# Shaping a nanobody interface against a MaoC-like protein

The target is a MaoC-like domain-containing protein from Pseudomonadota. The site considered here spans helices, neighbouring strands and loops.

Target sequence: MSYAAGEALPPFVIESVSPDAMKQWAVFLADPNPIHLNVEVVKAKGLGDRVINQGPINVAYMMNMLMAAFPDGRIERMESRFLDNVYGGEKAVVSGTVTAVDGDRIDCAVQLDVDGRGTVNSATATIELTR

Starting nanobody sequence: EVQLQASGGGFVQPGGSLRLSCAASGASFGVALIGWFRQAPGKEREFVSAIFWNGVNAHYYADSVKGRFTISRDNSKNTVYLQMNSLRAEDTATYYCAWGDISPFSIDFDYWGQGTQVTVSS

Predicted starting complex, target first:
């Protein structure tokens, strides 16, 4: 099944952003910013009362949506933009649209929205289908 | 199974430069993050830099190396590089690269390369 330019991609839903996943990512990065792990630090910095997702996690949500939509493809290029924080416990949805198709090359616009707060990340991506 | 080989370490004077390489081999790769880490004797391993394997233009750096280190990827060689400029004595460490498999909601980092020694000394 292929997508046409202008067509919406199947969304990817994060029902609740996981503070436990943030701990796993913090171990991999080995020098985690405490705003991802410690609510008291978030409060002290005036950033609210919930832990904040690491940037790479937000990018990974968008990548996982693209790989689900294009299981026989590769992400050849993706540029992302952070617009706002993503907090533990929030519901987030990745959505996207095909913006161009040229043979096996597919360009997409992608956004990560948080329920009640709008778009918190966006990206552009190029998918190369591999047959 | 992913295998990682880190290389490019050595002795260098303060202010000098080195380029580390992390060559990856193995079966198929999913969504992944490749990271550089370092550990000096008697210290905890610390994050240095990371890049997505899958062509994403997103790079991450520890504050201590921003502006001095640059991470990059060469897809034709399945290799990630760490260009280290303006090296300081506190950069002395064994440098490791690691492969972080990303599932929809988590990351697994069971694949580590052998370390390569970087020594910055006058």
């Amino acid at each position: 099944m292929s997508y046409a330019a202008g067509e919406a991609l199947p969304p990817f839903v994060i029902e609740s952003v996981s503070p436990d996943a943030m701990k796993q990512w913090a171990v991999f990065l080995a020098d985690p910013n405490p705003i991802h792990l410690n609510v008291e630090v978030v409060k002290a910095k005036g950033l609210g009362d919930r832990v904040i997702n690491q940037g790479p996690i937000n990018v990974a949500y968008m990548m996982n949506m693209l790989m689900a939509a294009f299981p026989d493809g590769r992400i050849e290029r993706m540029e992302s933009r952070f617009l706002d924080n993503v907090y533990g416990g929030e519901k987030a949805v990745v959505s996207g649209t095909v913006t161009a198709v040229d043979g096996d090359r597919i360009d997409c616009a992608v956004q990560l929205d948080v329920d009640g707060r709008g778009t918190v990340n966006s990206a552009t991506a190029t998918i190369e289908l591999t047959r | 199974e992913v295998q990682l080989q880190a290389s490019g370490g050595g002795f260098v004077q303060p202010g000098g430069s080195l380029r580390l390489s992390c060559a990856a081999s193995g079966a198929s790769f999913g969504v992944a993050l490749i990271g550089w880490f370092r550990q000096a004797p008697g210290k905890e391993r610390e994050f240095v830099s990371a890049i997505f394997w899958n062509g994403v233009n997103a790079h991450y750096y520890a504050d201590s190396v921003k502006g001095r280190f640059t991470i990059s990827r060469d897809n034709s060689k399945n290799t990630v590089y760490l260009q280290m400029n303006s090296l300081r004595a506190e950069d002395t460490a064994t440098y490791y690269c690691a492969w972080g498999d990303i599932s929809p909601f988590s990351i697994d980092f069971d694949y580590w390369g052998q370390g390569t020694q970087v020594t910055v000394s006058s």

Numbering is sequential along each chain, not by an antibody scheme. Every structure is modelled, and every effect on binding is computed from those models rather than measured. Each variant is built on, and compared with, the best design so far, called the current lead.

## 1. Asn57Ser, Ile107Tyr and Phe109Arg

One substitution lies in CDR2 and two in CDR3. The starting nanobody has no reliable pose, so its contacts are unknown. The variant is predicted to bind less strongly than the start and is discarded. It also lacks a settled pose, leaving no structural explanation.

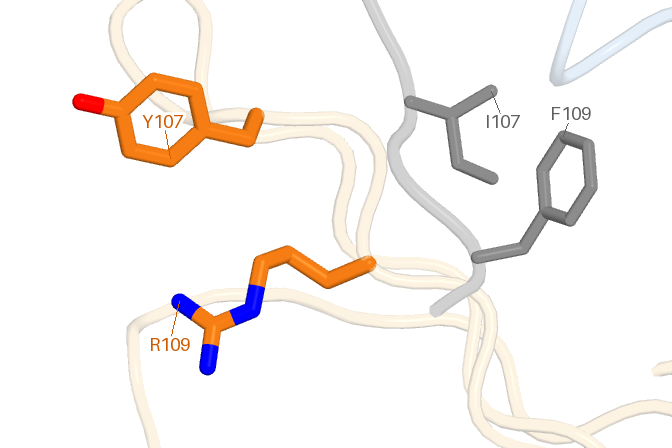
Ile107Tyr and Phe109Arg, with the old binder laid onto the new pose: old side chains are gray, new ones orange, and target residues, otherwise blue, too distant to draw. Here and below, any dashes link polar atoms that lie close in one sampled model; only those that persist from model to model count as bonds in the text.

## 2. Leu33Met

Leu33, in CDR1, likewise has no assignable partners. Leu33Met can be regarded as a predicted upgrade to binding, and the variant becomes the current lead. Met33 rests against target Trp25, Phe28 and Leu29. Its flexible, unbranched chain may fit this hydrophobic helix face better than leucine does.

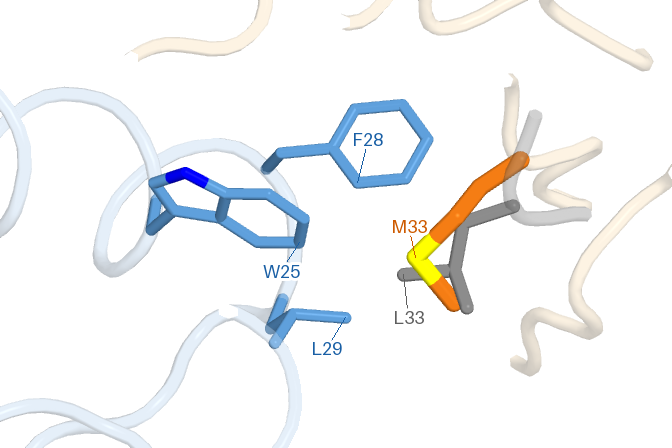
Leu33Met beside target Trp25, Phe28 and Leu29.

## 3. Phe105Asp

Phe105, in CDR3, contacts target Phe12, Ile14 and Tyr61. For this binder, Phe105Asp helps predicted binding and is retained. Asp105 touches target Ala21 and Tyr61, and its backbone hydrogen-bonds to Trp25, which binder Phe52 now also reaches. Removing the bulky ring may let the loop settle closer to the helix.

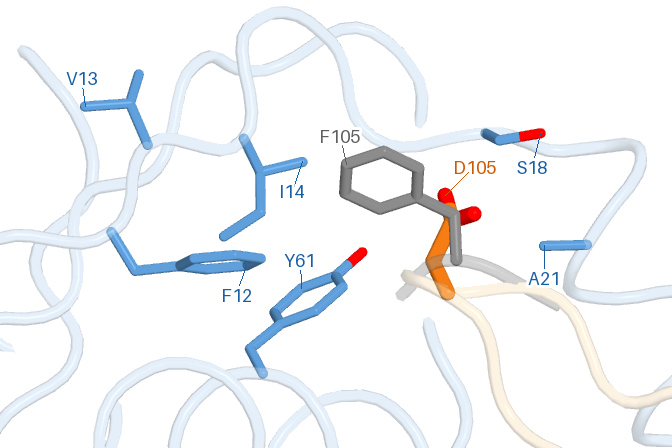
Phe105Asp with target Phe12, Ile14, Ala21 and Tyr61.

## 4. Gly35Tyr, Phe52Pro, Ser106Asn and Asp108Ser

Gly35 (CDR1) grazes target Phe28, while Phe52 (CDR2) lies against target Trp25, Pro56, Val59 and Met63. In CDR3, Ser106 hydrogen-bonds to target Gln24 and Asp108 has no stable partner. Adding these substitutions is expected to make binding far weaker, so the lead stands. The variant has no dependable pose. Losing the Phe52 ring is a plausible cause, though not one tested separately.

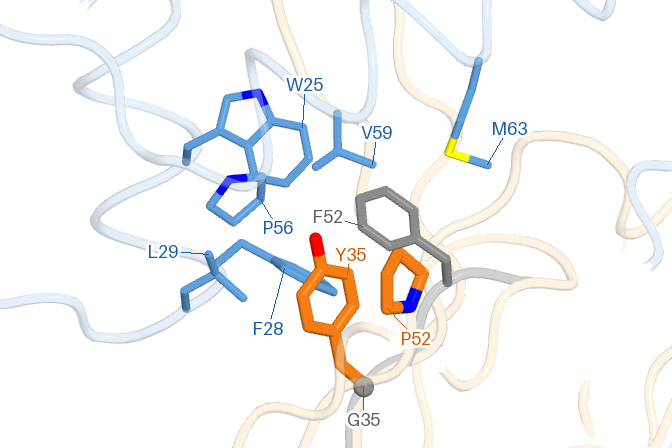
Phe52Pro and Gly35Tyr laid onto the earlier pose, near target Trp25, Phe28, Pro56 and Met63.

## 5. Phe109Leu

Phe109, in CDR3, covers target Val27 and Phe28. With Phe109Leu included, this binder is predicted to underperform the current lead, which stays. Leu109 reaches only Phe28, and binder Pro104 loses its backbone hydrogen bond to target Asn64. The smaller side chain may cover too little of the helix in this pose.

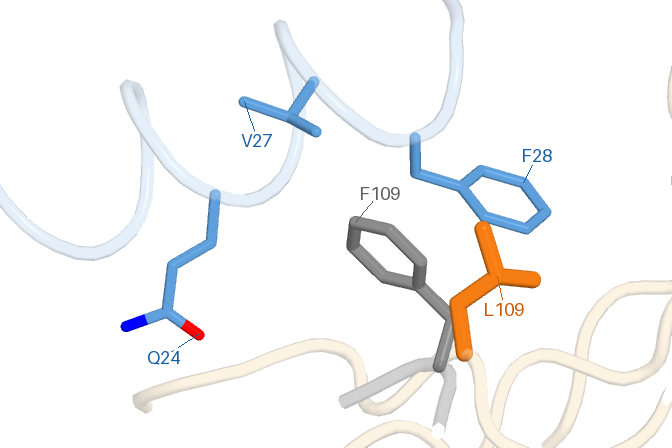
Phe109Leu with target Gln24, Val27 and Phe28.

## 6. Phe29Asn, Asn54Met and Ser106Arg

Phe29 (CDR1) brushes target Met67, Asn54 (CDR2) contacts target Met63 and Ile75, and Ser106 hydrogen-bonds to target Gln24. Modelling these substitutions suggests better binding, and all are carried forward. Met54 lies against target Met67, Arg74 and Ile75, Asn29 skims the surface around target Gly73, and Arg106 extends along target Asp20, Ala21 and Gln24. Methionine plausibly suits its largely nonpolar neighbours, and arginine the nearby acid, but their contributions cannot be separated.

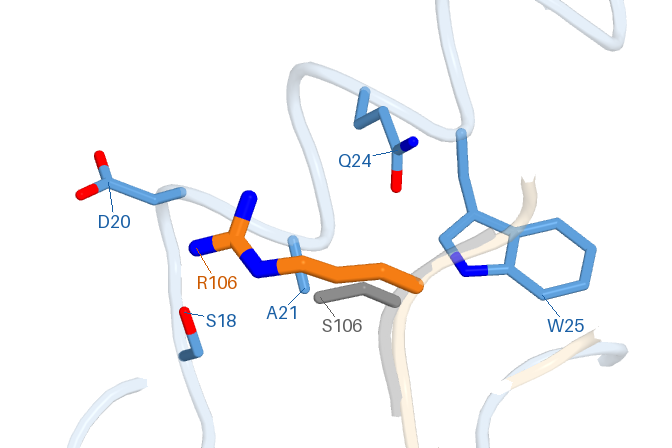
Ser106Arg with target Asp20, Ala21 and Gln24.

## 7. Ile107Met

Ile107, in CDR3, sits against target Trp25 and Phe28 and hydrogen-bonds through its backbone to Gln24. The Ile107Met variant is predicted to bind far less strongly than the current lead and is dropped. Met107 still touches both rings, but the hydrogen bond disappears and binder Arg106 leaves target Asp20 and Ala21. Isoleucine's β-branch may hold this stretch of backbone in place.

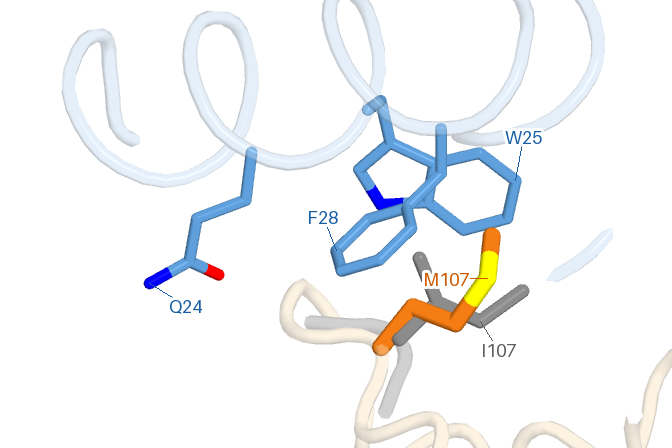
Ile107Met with target Gln24, Trp25 and Phe28.

## 8. Gly30Arg and Phe109Leu

Gly30, in CDR1, has no persistent partner, and Phe109 now touches only target Phe28. The pair amounts to a computed upgrade to binding and enters the lead. Arg30 makes no steady contact and Leu109 keeps Phe28, while binder Asn29, Val31 and Met33 gain packing against target Arg74, Met67 and Phe28, respectively. Unlike in variant 5, there is no Val27 contact to lose, so leucine may cost less here; alternatively, Arg30 may compensate by repositioning CDR1.

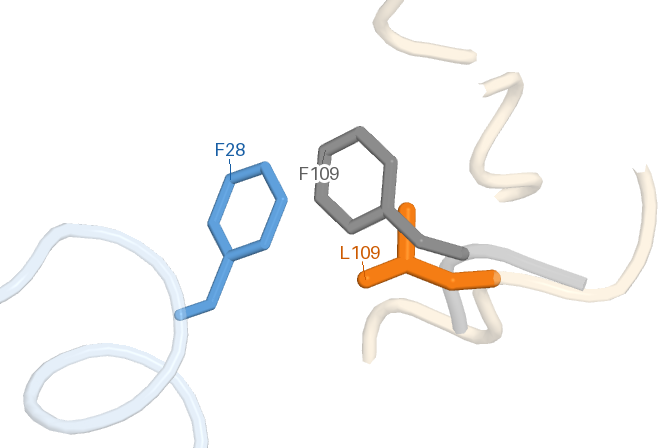
Phe109Leu beside target Phe28.

## 9. Arg106Asn

Arg106 now leans on target Gln24. For this binder, Arg106Asn hinders predicted binding and is not kept. Asn106 contacts target Ala21 instead, and binder Asn29 loses a hydrogen bond to target Arg74. These changes may reflect a small shift of the whole binder.

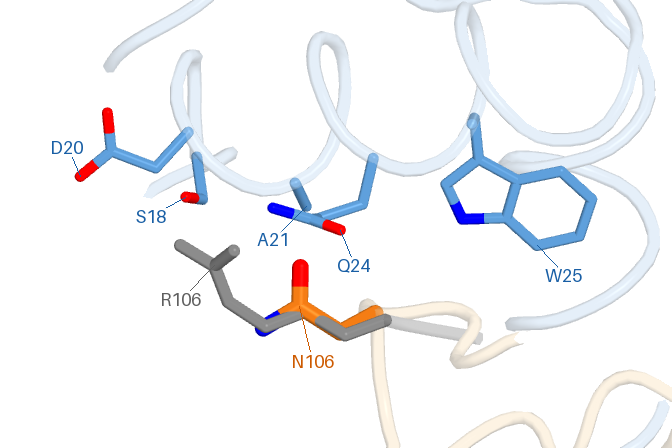
Arg106Asn with target Asp20, Ala21 and Gln24.

## 10. Phe52Tyr

Phe52 nestles among target Pro56, Val59, Ala60 and Met63. Adding Phe52Tyr is expected to weaken binding, so phenylalanine stays. Tyr52 hydrogen-bonds to the target Pro56 backbone and keeps Val59 and Met63, but binder Asn57 loses its backbone pairing with target Met78. Accommodating a hydroxyl in this nonpolar patch probably displaces CDR2.

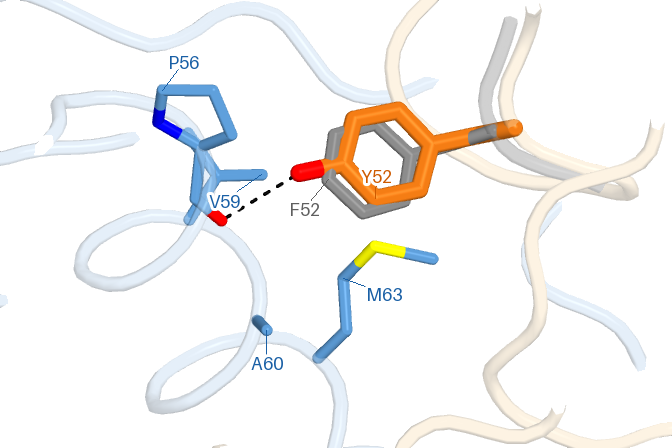
Phe52Tyr with target Pro56, Val59, Ala60 and Met63.

## 11. Ser28Thr, Ala58Ser, Ile102Val and Arg106Ser

Ser28 (CDR1) and Ala58 (CDR2) lack stable partners. In CDR3, Ile102 contacts target Trp25 and Ala60, and Arg106 target Gln24. With these substitutions included, the binder is predicted to outbind the current lead, and replaces it. Val102 keeps Trp25 and gains a backbone hydrogen bond to target Asn64. Ser106 only grazes target Ala21 and Gln24, while binder Thr28 and Ser58 remain unengaged. The smaller valine may let the backbone approach more closely, although its effect is not isolated.

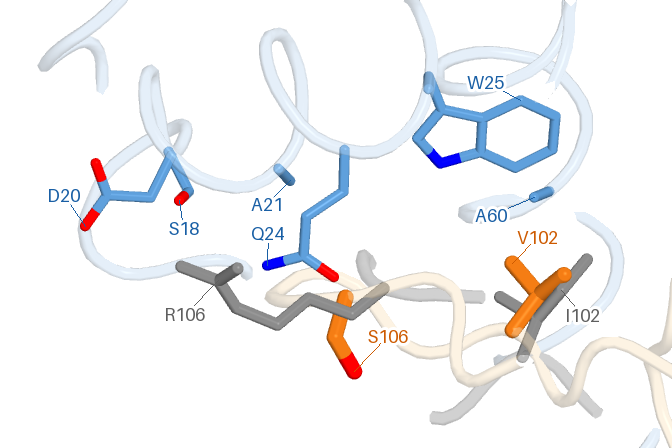
Ile102Val and Arg106Ser with target Ala21, Gln24, Trp25 and Ala60.

## 12. Ser106Val

Ser106 lightly touches target Ala21 and Gln24. Modelling Ser106Val suggests poorer binding, and serine is retained. Val106 merely brushes Gln24, while binder Phe52 loses target Trp25 and binder Pro104 loses target Ile14 and Tyr61. A branched, nonpolar residue here may disturb the loop while burying little surface.

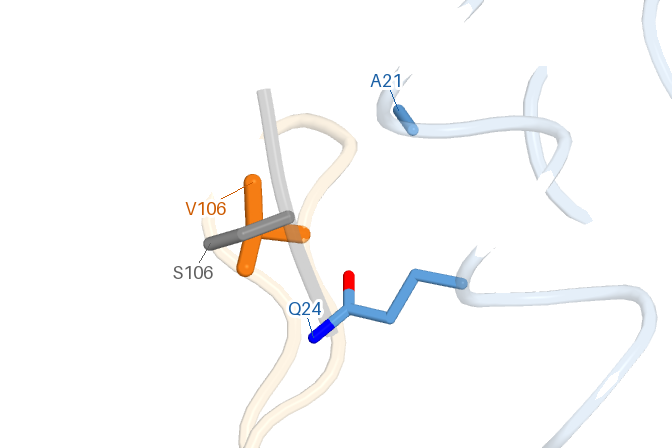
Ser106Val with target Ala21 and Gln24.

## 13. Phe52Pro and Ser106Arg

Phe52 bridges target Trp25, Pro56, Ala60 and Met63, while Ser106 skims target Ala21 and Gln24. The variant is predicted to bind far less strongly than the current lead and is discarded. Arg106 rests on Gln24, but Pro52 makes no lasting contact. Because earlier leads tolerate Arg106, losing the aromatic ring is the likelier cause.

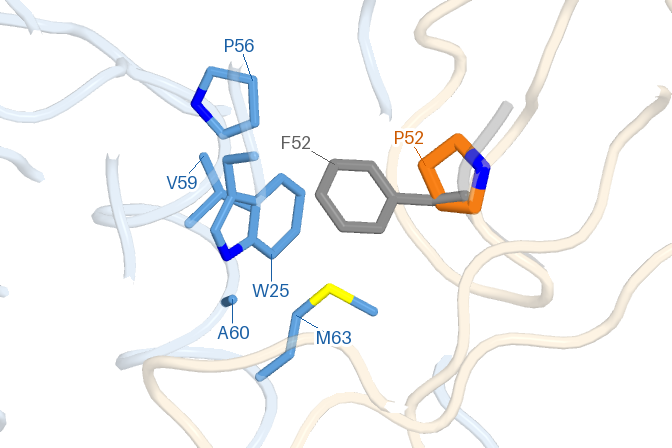
Phe52Pro with target Trp25, Pro56, Ala60 and Met63.

## 14. Gly55Asp, Val56Ile and Leu109His

In CDR2, Gly55 pairs backbone to backbone with target Ile75, and Val56 contacts target Val59, Met63 and Met78. Leu109 meets target Phe28. This set represents a large predicted downgrade to binding and is rejected. Asp55 hydrogen-bonds to target Ser80 and Ile56 to the target Met78 backbone, but their former contacts vanish and His109 disengages. The new polar bonds apparently cannot replace the lost pairing and hydrophobic packing.

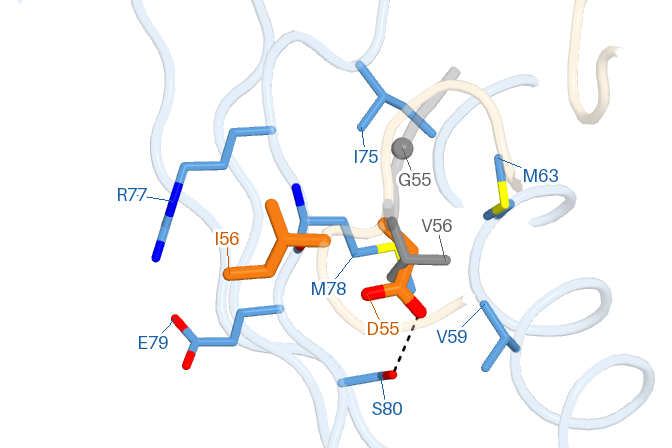
Val56Ile and Gly55Asp with target Val59, Met63, Ile75, Met78 and Ser80.

## 15. Phe52Gly, Pro104Arg and Ile107Pro

Phe52 contacts target Trp25, Pro56, Ala60 and Met63; Pro104 (CDR3) meets target Phe12, Ile14 and Tyr61; and Ile107 engages target Gln24, Trp25 and Phe28. Adding these substitutions is expected to make binding far weaker, and the lead is unchanged. No reliable pose remains. Each could contribute: glycine removes a ring, arginine brings charge to a nonpolar patch, and proline eliminates a backbone hydrogen-bond donor.

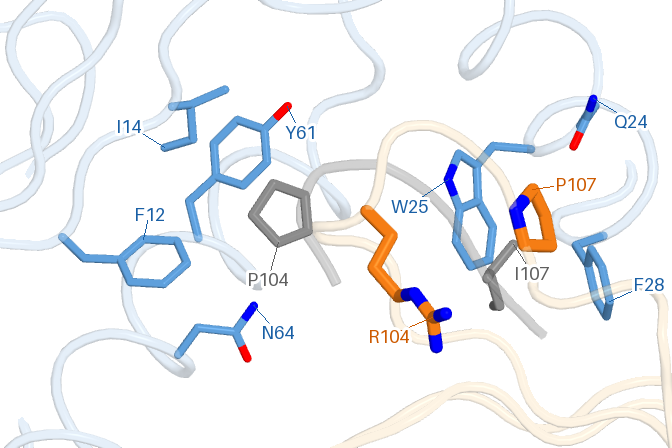
Ile107Pro and Pro104Arg with target Phe12, Ile14, Gln24, Trp25, Phe28 and Tyr61.

## What the target asks of a binder

The best design overall is variant 11, which has a confidently modelled interface and is predicted to bind far better than the start.

Final sequence: EVQLQASGGGFVQPGGSLRLSCAASGATNRVAMIGWFRQAPGKEREFVSAIFWMGVNSHYYADSVKGRFTISRDNSKNTVYLQMNSLRAEDTATYYCAWGDVSPDSIDLDYWGQGTQVTVSS

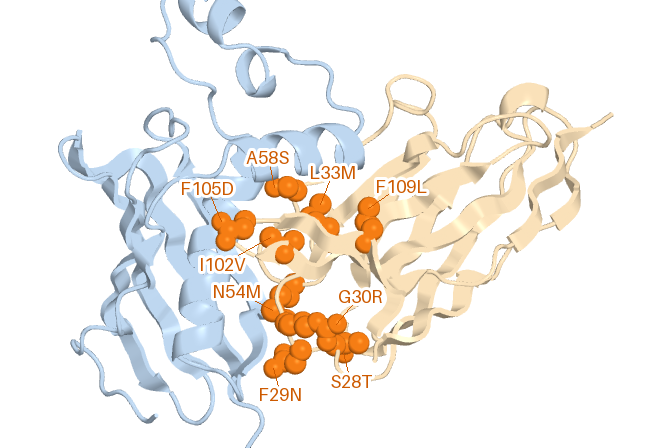
The final complex, with the target pale blue, the binder pale orange and side chains that differ from the start as orange spheres.

The predictions favor broad hydrophobic coverage of target Trp25, Phe28 and Leu29, supplied by binder Met33, Ala50, Val102, Ile107 and Leu109 together with framework Phe37, Phe47 and Tyr60. Binder Phe52 links this patch to target Pro56, Ala60 and Met63. On one flank, binder Val31, Met54 and Val56 cover the surface around target Met63, Met67 and Ile75; on the other, binder Pro104 meets target Phe12, Ile14 and Tyr61.

The favored hydrogen bonds run largely through backbone, joining binder Asn29, Gly55, Val102 and Ile107 to target Gly73, Ile75, Asn64 and Gln24, respectively. Single substitutions support a flexible methionine at binder position 33, a ring without a hydroxyl at 52, aspartate over phenylalanine at 105 and branched isoleucine over methionine at 107. Position 106 accommodates serine or arginine, whereas asparagine and valine fare worse, and the preferred size of hydrophobe at 109 may depend on context. Above all, the predictions argue against removing the Phe52 ring, disturbing Ile107 or trading nonpolar packing for new polar contacts.